# Mutating a minibinder against a PadR family transcriptional regulator

The target was a PadR family transcriptional regulator from an Omnitrophica bacterium.

Target sequence: MKFRKELLGGTTGTLILSILSRSPAHGYEIVRAINEESSGLLEWKEATIYPALHRLEKSGYLKGHWQEIPNGRKRRVYSLTSSGKKALNDQSREWEQYSSIVNRVLGVNHV

Starting binder sequence: SPEDDIADFADELADAEELSPRTARRIAAPFERAGGPDPFDDDGDDPEWAEAMRLFRELRDEDRLAQ

In silico complex, binder last:
């Protein structure tokens, strides 16, 4: 990964909500989905997603539920709340506007 | 409830990171008290959040050496 911190800052929460908007998921699935969709360039680490999930849940944007898995263990599955869906929409719109402006100033086409 | 949320976070950490329950609770507590800025601003400018992350790495490493 070679992206500067300033480009990456502030997107972690939005990307988590985006994955959860497709279906409920546990933390490992979220990390894997992001790494697959970014072709590994974002390099998300499993250990650091759980604090981010906790902060989003504490803020009311998602809700976790324990689910049994085949080995008799439990994993916490997260799903969006209505506030989480609204936040995803707001953050996505803001990013779309920002990225559109940057692309225009830089003279790059990004569809 | 808020108390259940903290316990759930610690339990998830213990399972996901294969940590002792005691270590998981020690890691979880700073994140609960680090109110942090907007959850969509995760660039490390919050010193309480940064300290919580530093402690997380330190305690996790310590727990693994003890095992």
């Amino acid at each position: 990964m070679k992206f500067r911190k300033e480009l990456l800052g502030g997107t972690t929460g939005t990307l988590i909500l985006s994955i959860l908007s497709r279906s409920p998921a546990h933390g490992y699935e979220i990390v894997r989905a992001i790494n697959e969709e970014s072709s590994g360039l974002l390099e998300w680490k499993e250990a650091t997603i759980y604090p981010a999930l906790h902060r989003l849940e504490k803020s009311g944007y998602l809700k976790g539920h324990w689910q049994e898995i085949p080995n008799g263990r439990k994993r916490r599955v997260y799903s969006l709340t209505s506030s989480g869906k609204k936040a995803l929409n707001d953050q996505s719109r803001e990013w779309e506007q920002y990225s559109s402006i940057v692309n225009r100033v830089l003279g790059v086409n990004h569809v | 409830s808020p108390e259940d949320d903290i316990a759930d976070f610690a339990d998830e950490l213990a399972d996901a990171e294969e940590l002792s329950p005691r270590t998981a609770r020690r890691i979880a507590a700073p994140f609960e008290r680090a109110g942090g800025p907007d959850p969509f601003d995760d660039d490390g400018d919050d010193p309480e959040w940064a300290e919580a992350m530093r402690l997380f790495r330190e305690l996790r490493d310590e727990d693994r050496l003890a095992q």

All structures, and the effect of every mutation, were predicted by computer rather than measured.

## 1. Phe56Met

In the starting binder, Phe56 of helix 3 rested against target Ala47 and Pro51. Judged against that design, Phe56Met conferred greatly diminished predicted binding. The mutant could not be placed reliably on the target, suggesting that a flexible methionine was a poor substitute for the broad, rigid ring.

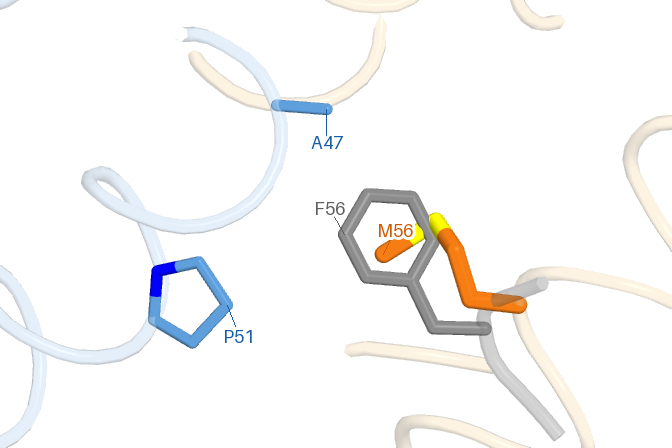
Phe56Met overlaid on the earlier pose, with the old side chain in gray, the new one in orange, and target Ala47 and Pro51 in blue. Throughout, dashed lines are the polar contacts of just the one model drawn; the description keeps to bonds found in a majority of the models.

## 2. Phe56Asn

Phe56Asn replaced the same ring, over target Ala47 and Pro51, with a small amide. Its predicted effect was to weaken binding severely. Again no dependable pose emerged. Since neither a nonpolar chain nor a polar one had served, this patch probably favored an aromatic face.

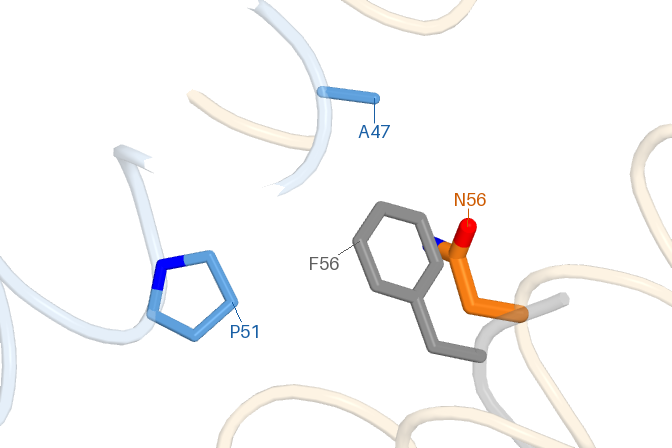
Phe56Asn overlaid on the earlier pose, beside target Ala47 and Pro51.

## 3. Phe40Val

Binder Phe40 reached from a loop to target Gly13, Leu17, Leu56, Tyr61, Ala87 and Gln91. Introducing Phe40Val decreased the predicted affinity. The mutant's placement was uncertain, and valine, though hydrophobic, was probably too short to fill this largely nonpolar pocket.

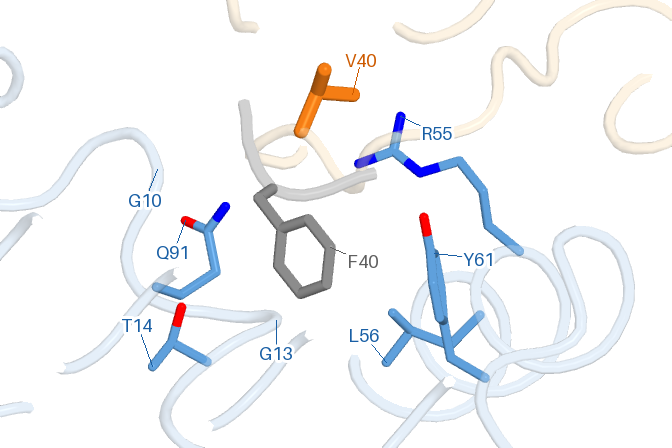
Phe40Val overlaid on the earlier pose, with target residues including Gly13, Leu56, Tyr61 and Gln91.

## 4. Glu18Arg/Arg57Glu

Neither Glu18, in a binder loop, nor Arg57, in helix 3, touched the target consistently. Compared with the starting design, Glu18Arg/Arg57Glu conferred improved predicted binding, and this mutant became the running best.

Glu57 made no lasting contact, while Arg18 lay near target Arg73, a like charge. These contacts did not explain the gain, and neither mutation could be credited alone.

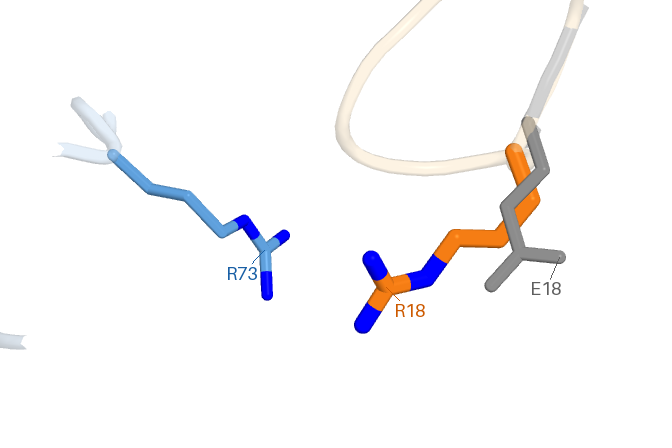
Glu18Arg beside target Arg73.

## 5. Phe9Tyr/Asp11Glu

In binder helix 1, Phe9 lay against target Tyr50, Pro51 and His54, and Asp11 against target Trp66. What Phe9Tyr/Asp11Glu did to modelled binding was weaken it sharply.

Glu11 still met Trp66, but Tyr9 lost Pro51, and binder Glu32 lost its backbone hydrogen bond to target Lys58. The added hydroxyl may have fitted poorly in a closely packed site, although Glu11 could also have contributed.

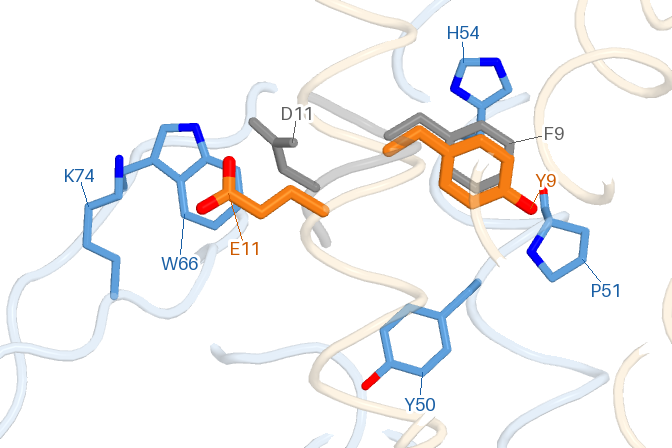
Phe9Tyr/Asp11Glu with target Tyr50, Pro51, His54, Trp66 and Lys74.

## 6. Asp8Asn

Asp8, in binder helix 1, touched target Trp66 and Arg76, forming a hydrogen bond with the first and a salt bridge with the second. Introducing Asp8Asn left the predicted affinity essentially unchanged, and the mutation was not kept. The neutral amide preserved the packing and the hydrogen bond, so these probably mattered more than the lost salt bridge.

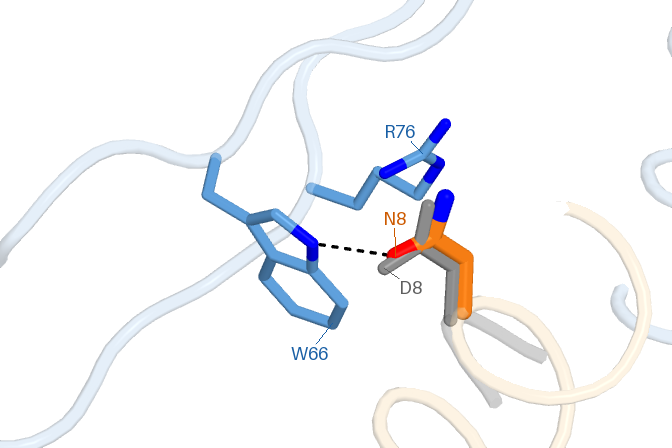
Asp8Asn with target Trp66 and Arg76.

## 7. Glu12Arg

Glu12, in binder helix 1, sat among target Tyr50, Arg76 and Tyr78 and hydrogen-bonded to Tyr78. Judged against the running best, Glu12Arg conferred much poorer predicted binding. No reliable complex was obtained. Arginine would bring a longer, positive side chain next to Arg76 and could not accept a hydrogen bond, both plausible costs.

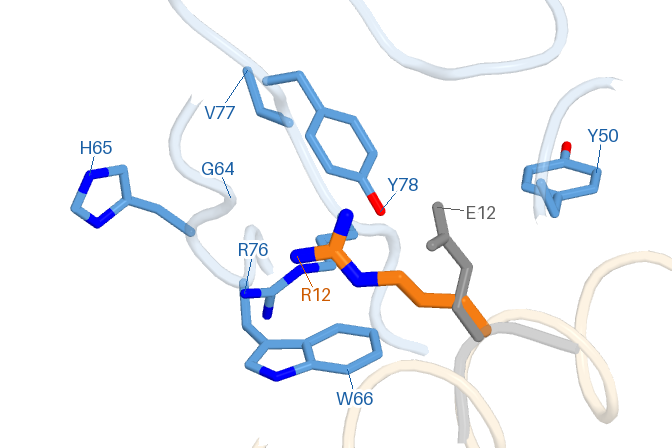
Glu12Arg overlaid on the earlier pose, with target residues including Tyr50, Trp66, Arg76 and Tyr78.

## 8. Asp15Glu

Asp15, late in binder helix 1, formed a salt bridge with target Arg73. The computed effect of Asp15Glu was to strengthen binding, and it joined the running best.

Glu15 kept the bridge, added a backbone hydrogen bond with Arg73 and leaned against target Lys74. A like-charge approach between binder Asp5 and target Glu57 also disappeared. The extra methylene may have let the acid sit more comfortably against the target strand.

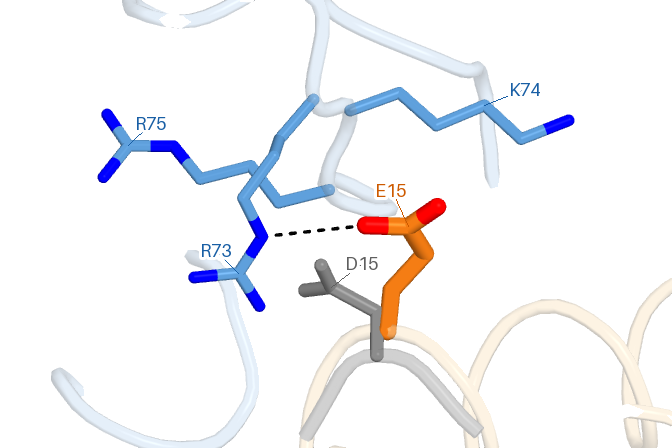
Asp15Glu with target Arg73, Lys74 and Arg75.

## 9. Pro37Gly

Pro37, in a binder loop, only grazed target Arg55. Introducing Pro37Gly left the expected affinity about the same, so proline stayed. Glycine made similarly slight contact, and binder Glu32 gained packing against target His54. The rigid proline ring apparently contributed little here.

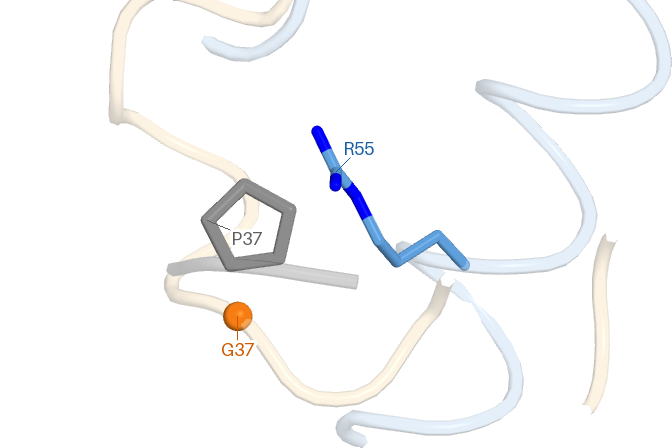
Pro37Gly beside target Arg55.

## 10. Glu15Gln/Ala16Phe

Binder Glu15 engaged target Arg73 and Lys74, while its neighbor Ala16 touched target Tyr50. Relative to the running best, Glu15Gln/Ala16Phe conferred greatly diminished predicted binding.

Gln15 lost the bonds to Arg73 and merely brushed target Lys74 and Arg75, and binder Arg18 no longer brought its charge near Arg73. Phe16 reached target Tyr28, Glu46 and Tyr50. Despite this wider contact, the bulky ring may have displaced the helix, but its effect could not be separated from that of Gln15.

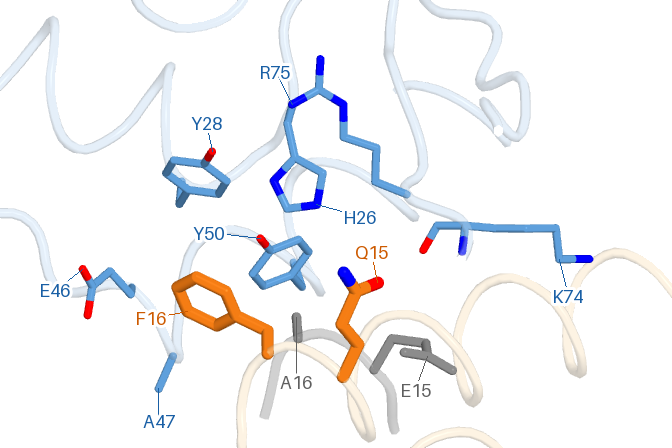
Glu15Gln/Ala16Phe with target residues including Tyr28, Glu46, Tyr50, Lys74 and Arg75.

## 11. Arg18Lys/Phe40Trp

In the running best, Arg18 lay against target Arg73, and Phe40 occupied the pocket around target Leu17, Leu56 and Tyr61. What Arg18Lys/Phe40Trp did to predicted binding was weaken it.

Trp40 touched the same residues as phenylalanine had, whereas Lys18 made no persistent contact and binder Glu15 lost its packing with target Lys74. Either a looser hold on that strand or crowding in the pocket could have been responsible.

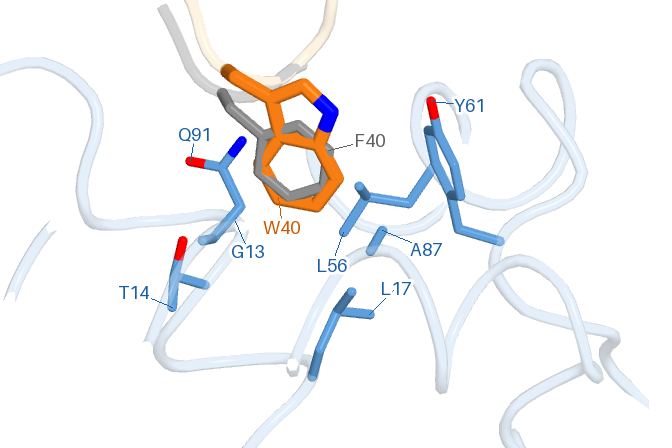
Phe40Trp with target residues including Gly13, Leu17, Leu56, Tyr61, Ala87 and Gln91.

## 12. Asp5Glu/Glu15Ala

Asp5, early in binder helix 1, scarcely reached target His54, while Glu15 bonded to target Arg73 and touched Lys74. Introducing Asp5Glu/Glu15Ala made no appreciable difference to the computed affinity, and the pair was not adopted.

Glu5 skimmed target His54 and Lys58, Ala15 kept only faint contact with Lys74, and binder Glu32 gained packing against His54. The salt bridge at position 15 therefore seemed dispensable, unless Glu5 compensated for it. This cast some suspicion on Phe16 in mutant 10.

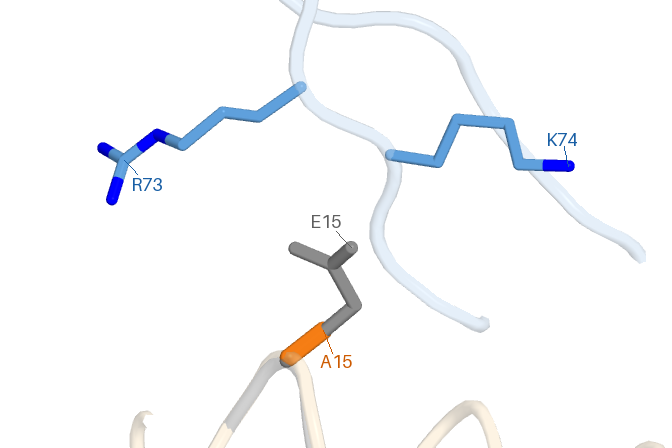
Glu15Ala with target Arg73 and Lys74.

## 13. Glu12Leu

Glu12Leu removed the binder carboxylate that hydrogen-bonded to target Tyr78 alongside Tyr50 and Arg76. Judged against the running best, it conferred far weaker predicted binding. The mutant had no well-defined pose. Because neutral leucine fared badly, as arginine had, repulsion alone was an unlikely explanation, and the site probably needed the carboxylate itself.

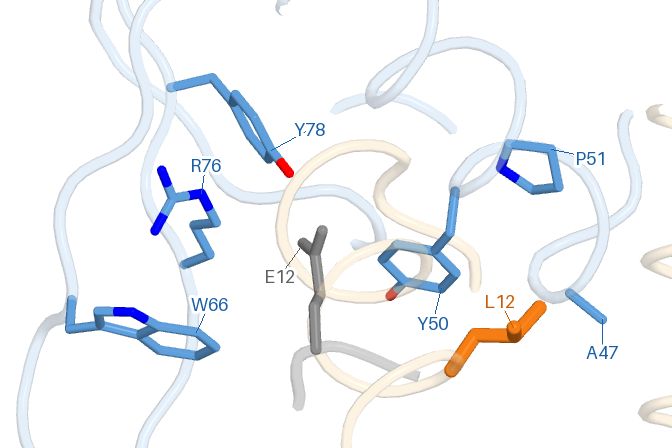
Glu12Leu overlaid on the earlier pose, with target residues including Tyr50, Arg76 and Tyr78.

## 14. Phe9Tyr/Asp11Lys

Binder Phe9 covered target Tyr50, Pro51 and His54, and Asp11 by now formed a salt bridge with target Lys74 besides touching Trp66. The modelled effect of Phe9Tyr/Asp11Lys was to weaken binding greatly.

Both new residues kept those packing partners, but Lys11 faced Lys74 with a like charge, and binder Glu15 lost its contact with Lys74. Repulsion was a plausible cause. So was Tyr9, shared with mutant 5, although it was never tested alone.

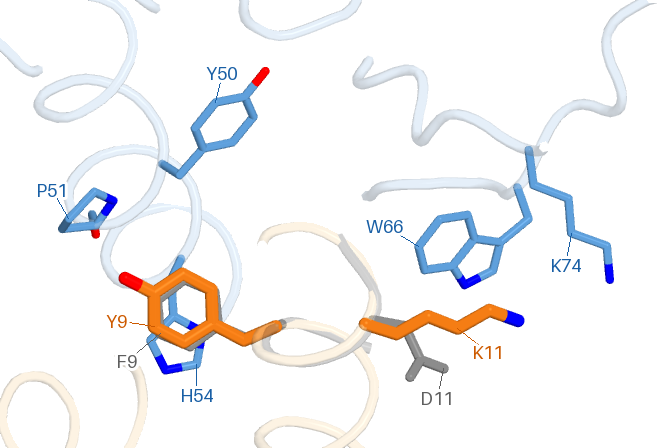
Phe9Tyr/Asp11Lys with target Tyr50, Pro51, His54, Trp66 and Lys74.

## 15. Arg18Tyr

The binder's loop residue Arg18 rested against target Arg73 despite their shared charge. Introducing Arg18Tyr decreased the predicted affinity steeply.

Tyr18 still touched Arg73, while binder Glu32 lost its salt bridge with target Lys58. Arginines can stack through their flat guanidinium groups, which might explain a preference for arginine here, but the local contacts did not account for so large a loss.

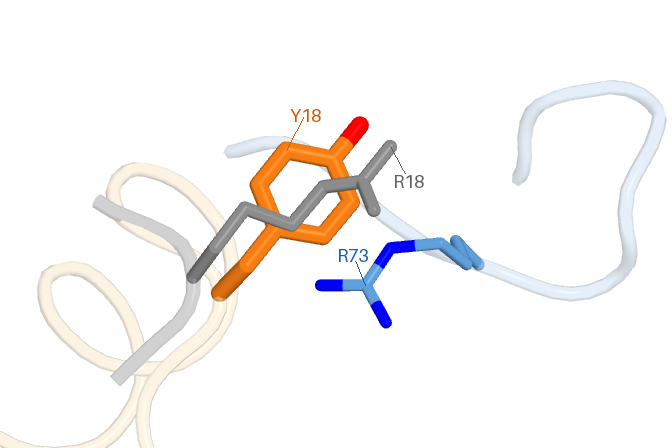
Arg18Tyr beside target Arg73.

## 16. Phe9Asn

Phe9Asn removed the binder ring that lay across target Tyr50, Pro51 and His54. Compared with the running best, it conferred severely diminished predicted binding. No trustworthy placement was found. A small polar amide probably could not replace the nonpolar surface that phenylalanine presented to these target rings.

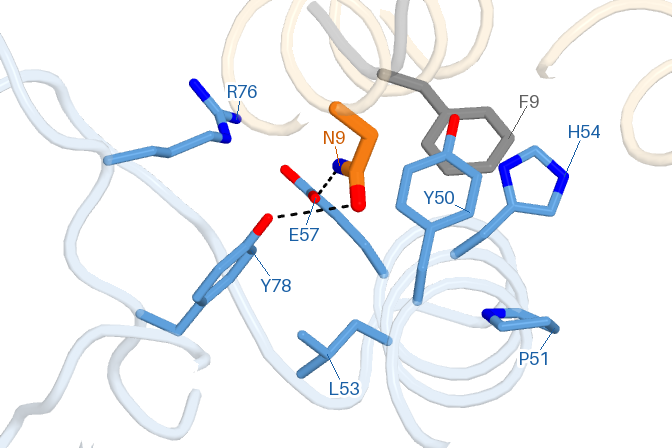
Phe9Asn overlaid on the earlier pose, with target residues including Tyr50, Pro51 and His54.

## 17. Leu13Ala

Leu13, in binder helix 1, leaned on target Tyr50. What Leu13Ala did to computed binding was weaken it drastically. The mutant could not be positioned with confidence. Shortening the side chain may have left a gap beside Tyr50 or loosened the binder's own hydrophobic core.

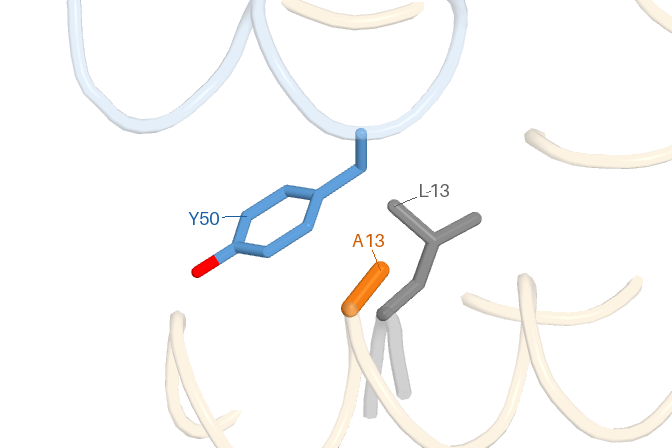
Leu13Ala overlaid on the earlier pose, beside target Tyr50.

## 18. Glu17Leu

Glu17, at the end of binder helix 1, touched target Ala47. Introducing Glu17Leu increased the predicted affinity, and the mutant became the running best.

The new leucine settled against target Glu46 and Tyr50. Binder Met53 shifted from target Thr48 to Ala47, and binder Arg64 gained a salt bridge with Glu46. Leucine probably helped both by covering more of Tyr50 and by removing a negative charge near Glu46.

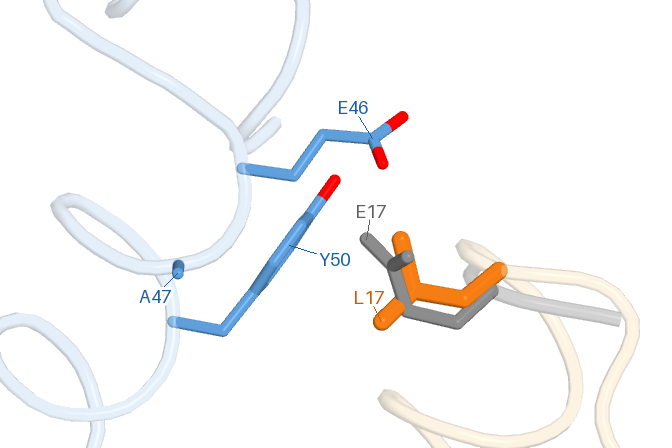
Glu17Leu with target Glu46, Ala47 and Tyr50.

## The final design and the target's preferences

The best design overall was mutant 18, which carried Asp15Glu/Glu17Leu/Glu18Arg/Arg57Glu. It was predicted to bind far better than the starting binder, and its interface was modelled with confidence.

Final binder sequence: SPEDDIADFADELAEALRLSPRTARRIAAPFERAGGPDPFDDDGDDPEWAEAMRLFEELRDEDRLAQ

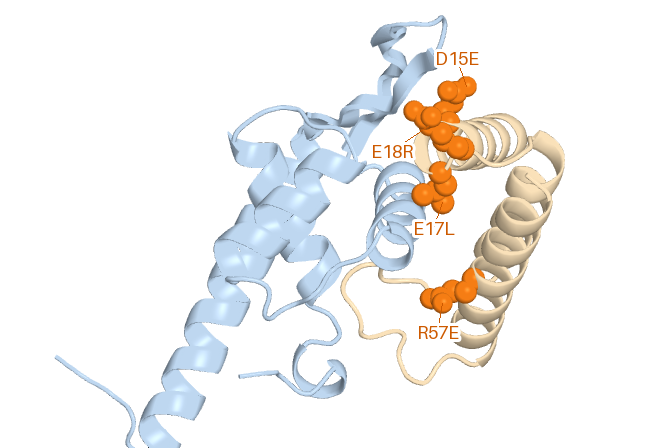
The whole final complex, with the target in pale blue, the binder in pale orange, and side chains that differ from the start as orange spheres.

The predictions favored a binder that covered the target helix bearing Ala47, Tyr50, Pro51 and His54 with nonpolar side chains: phenylalanine at binder positions 9 and 56, and leucine at 13 and 17. Binder Phe40 provided a separate anchor in the pocket lined by target Leu17, Leu56 and Tyr61.

Among the polar binder residues, the clearest preference was for Glu12, beside target Arg76 and Tyr78. Arginine was favored at binder position 18, for uncertain reasons. Glutamate was preferred to aspartate at 15, although alanine was tolerated there together with Glu5. Position 8 accepted a neutral amide that kept its hydrogen bond, and position 37 accepted glycine.

The predictions argued against smaller side chains at binder positions 9, 13, 40 and 56, loss of the carboxylate at 12, and tyrosine at 18. Tyr9 with Glu11 or Lys11, Gln15 with Phe16, and Lys18 with Trp40 were also disfavored, but were tested only as pairs.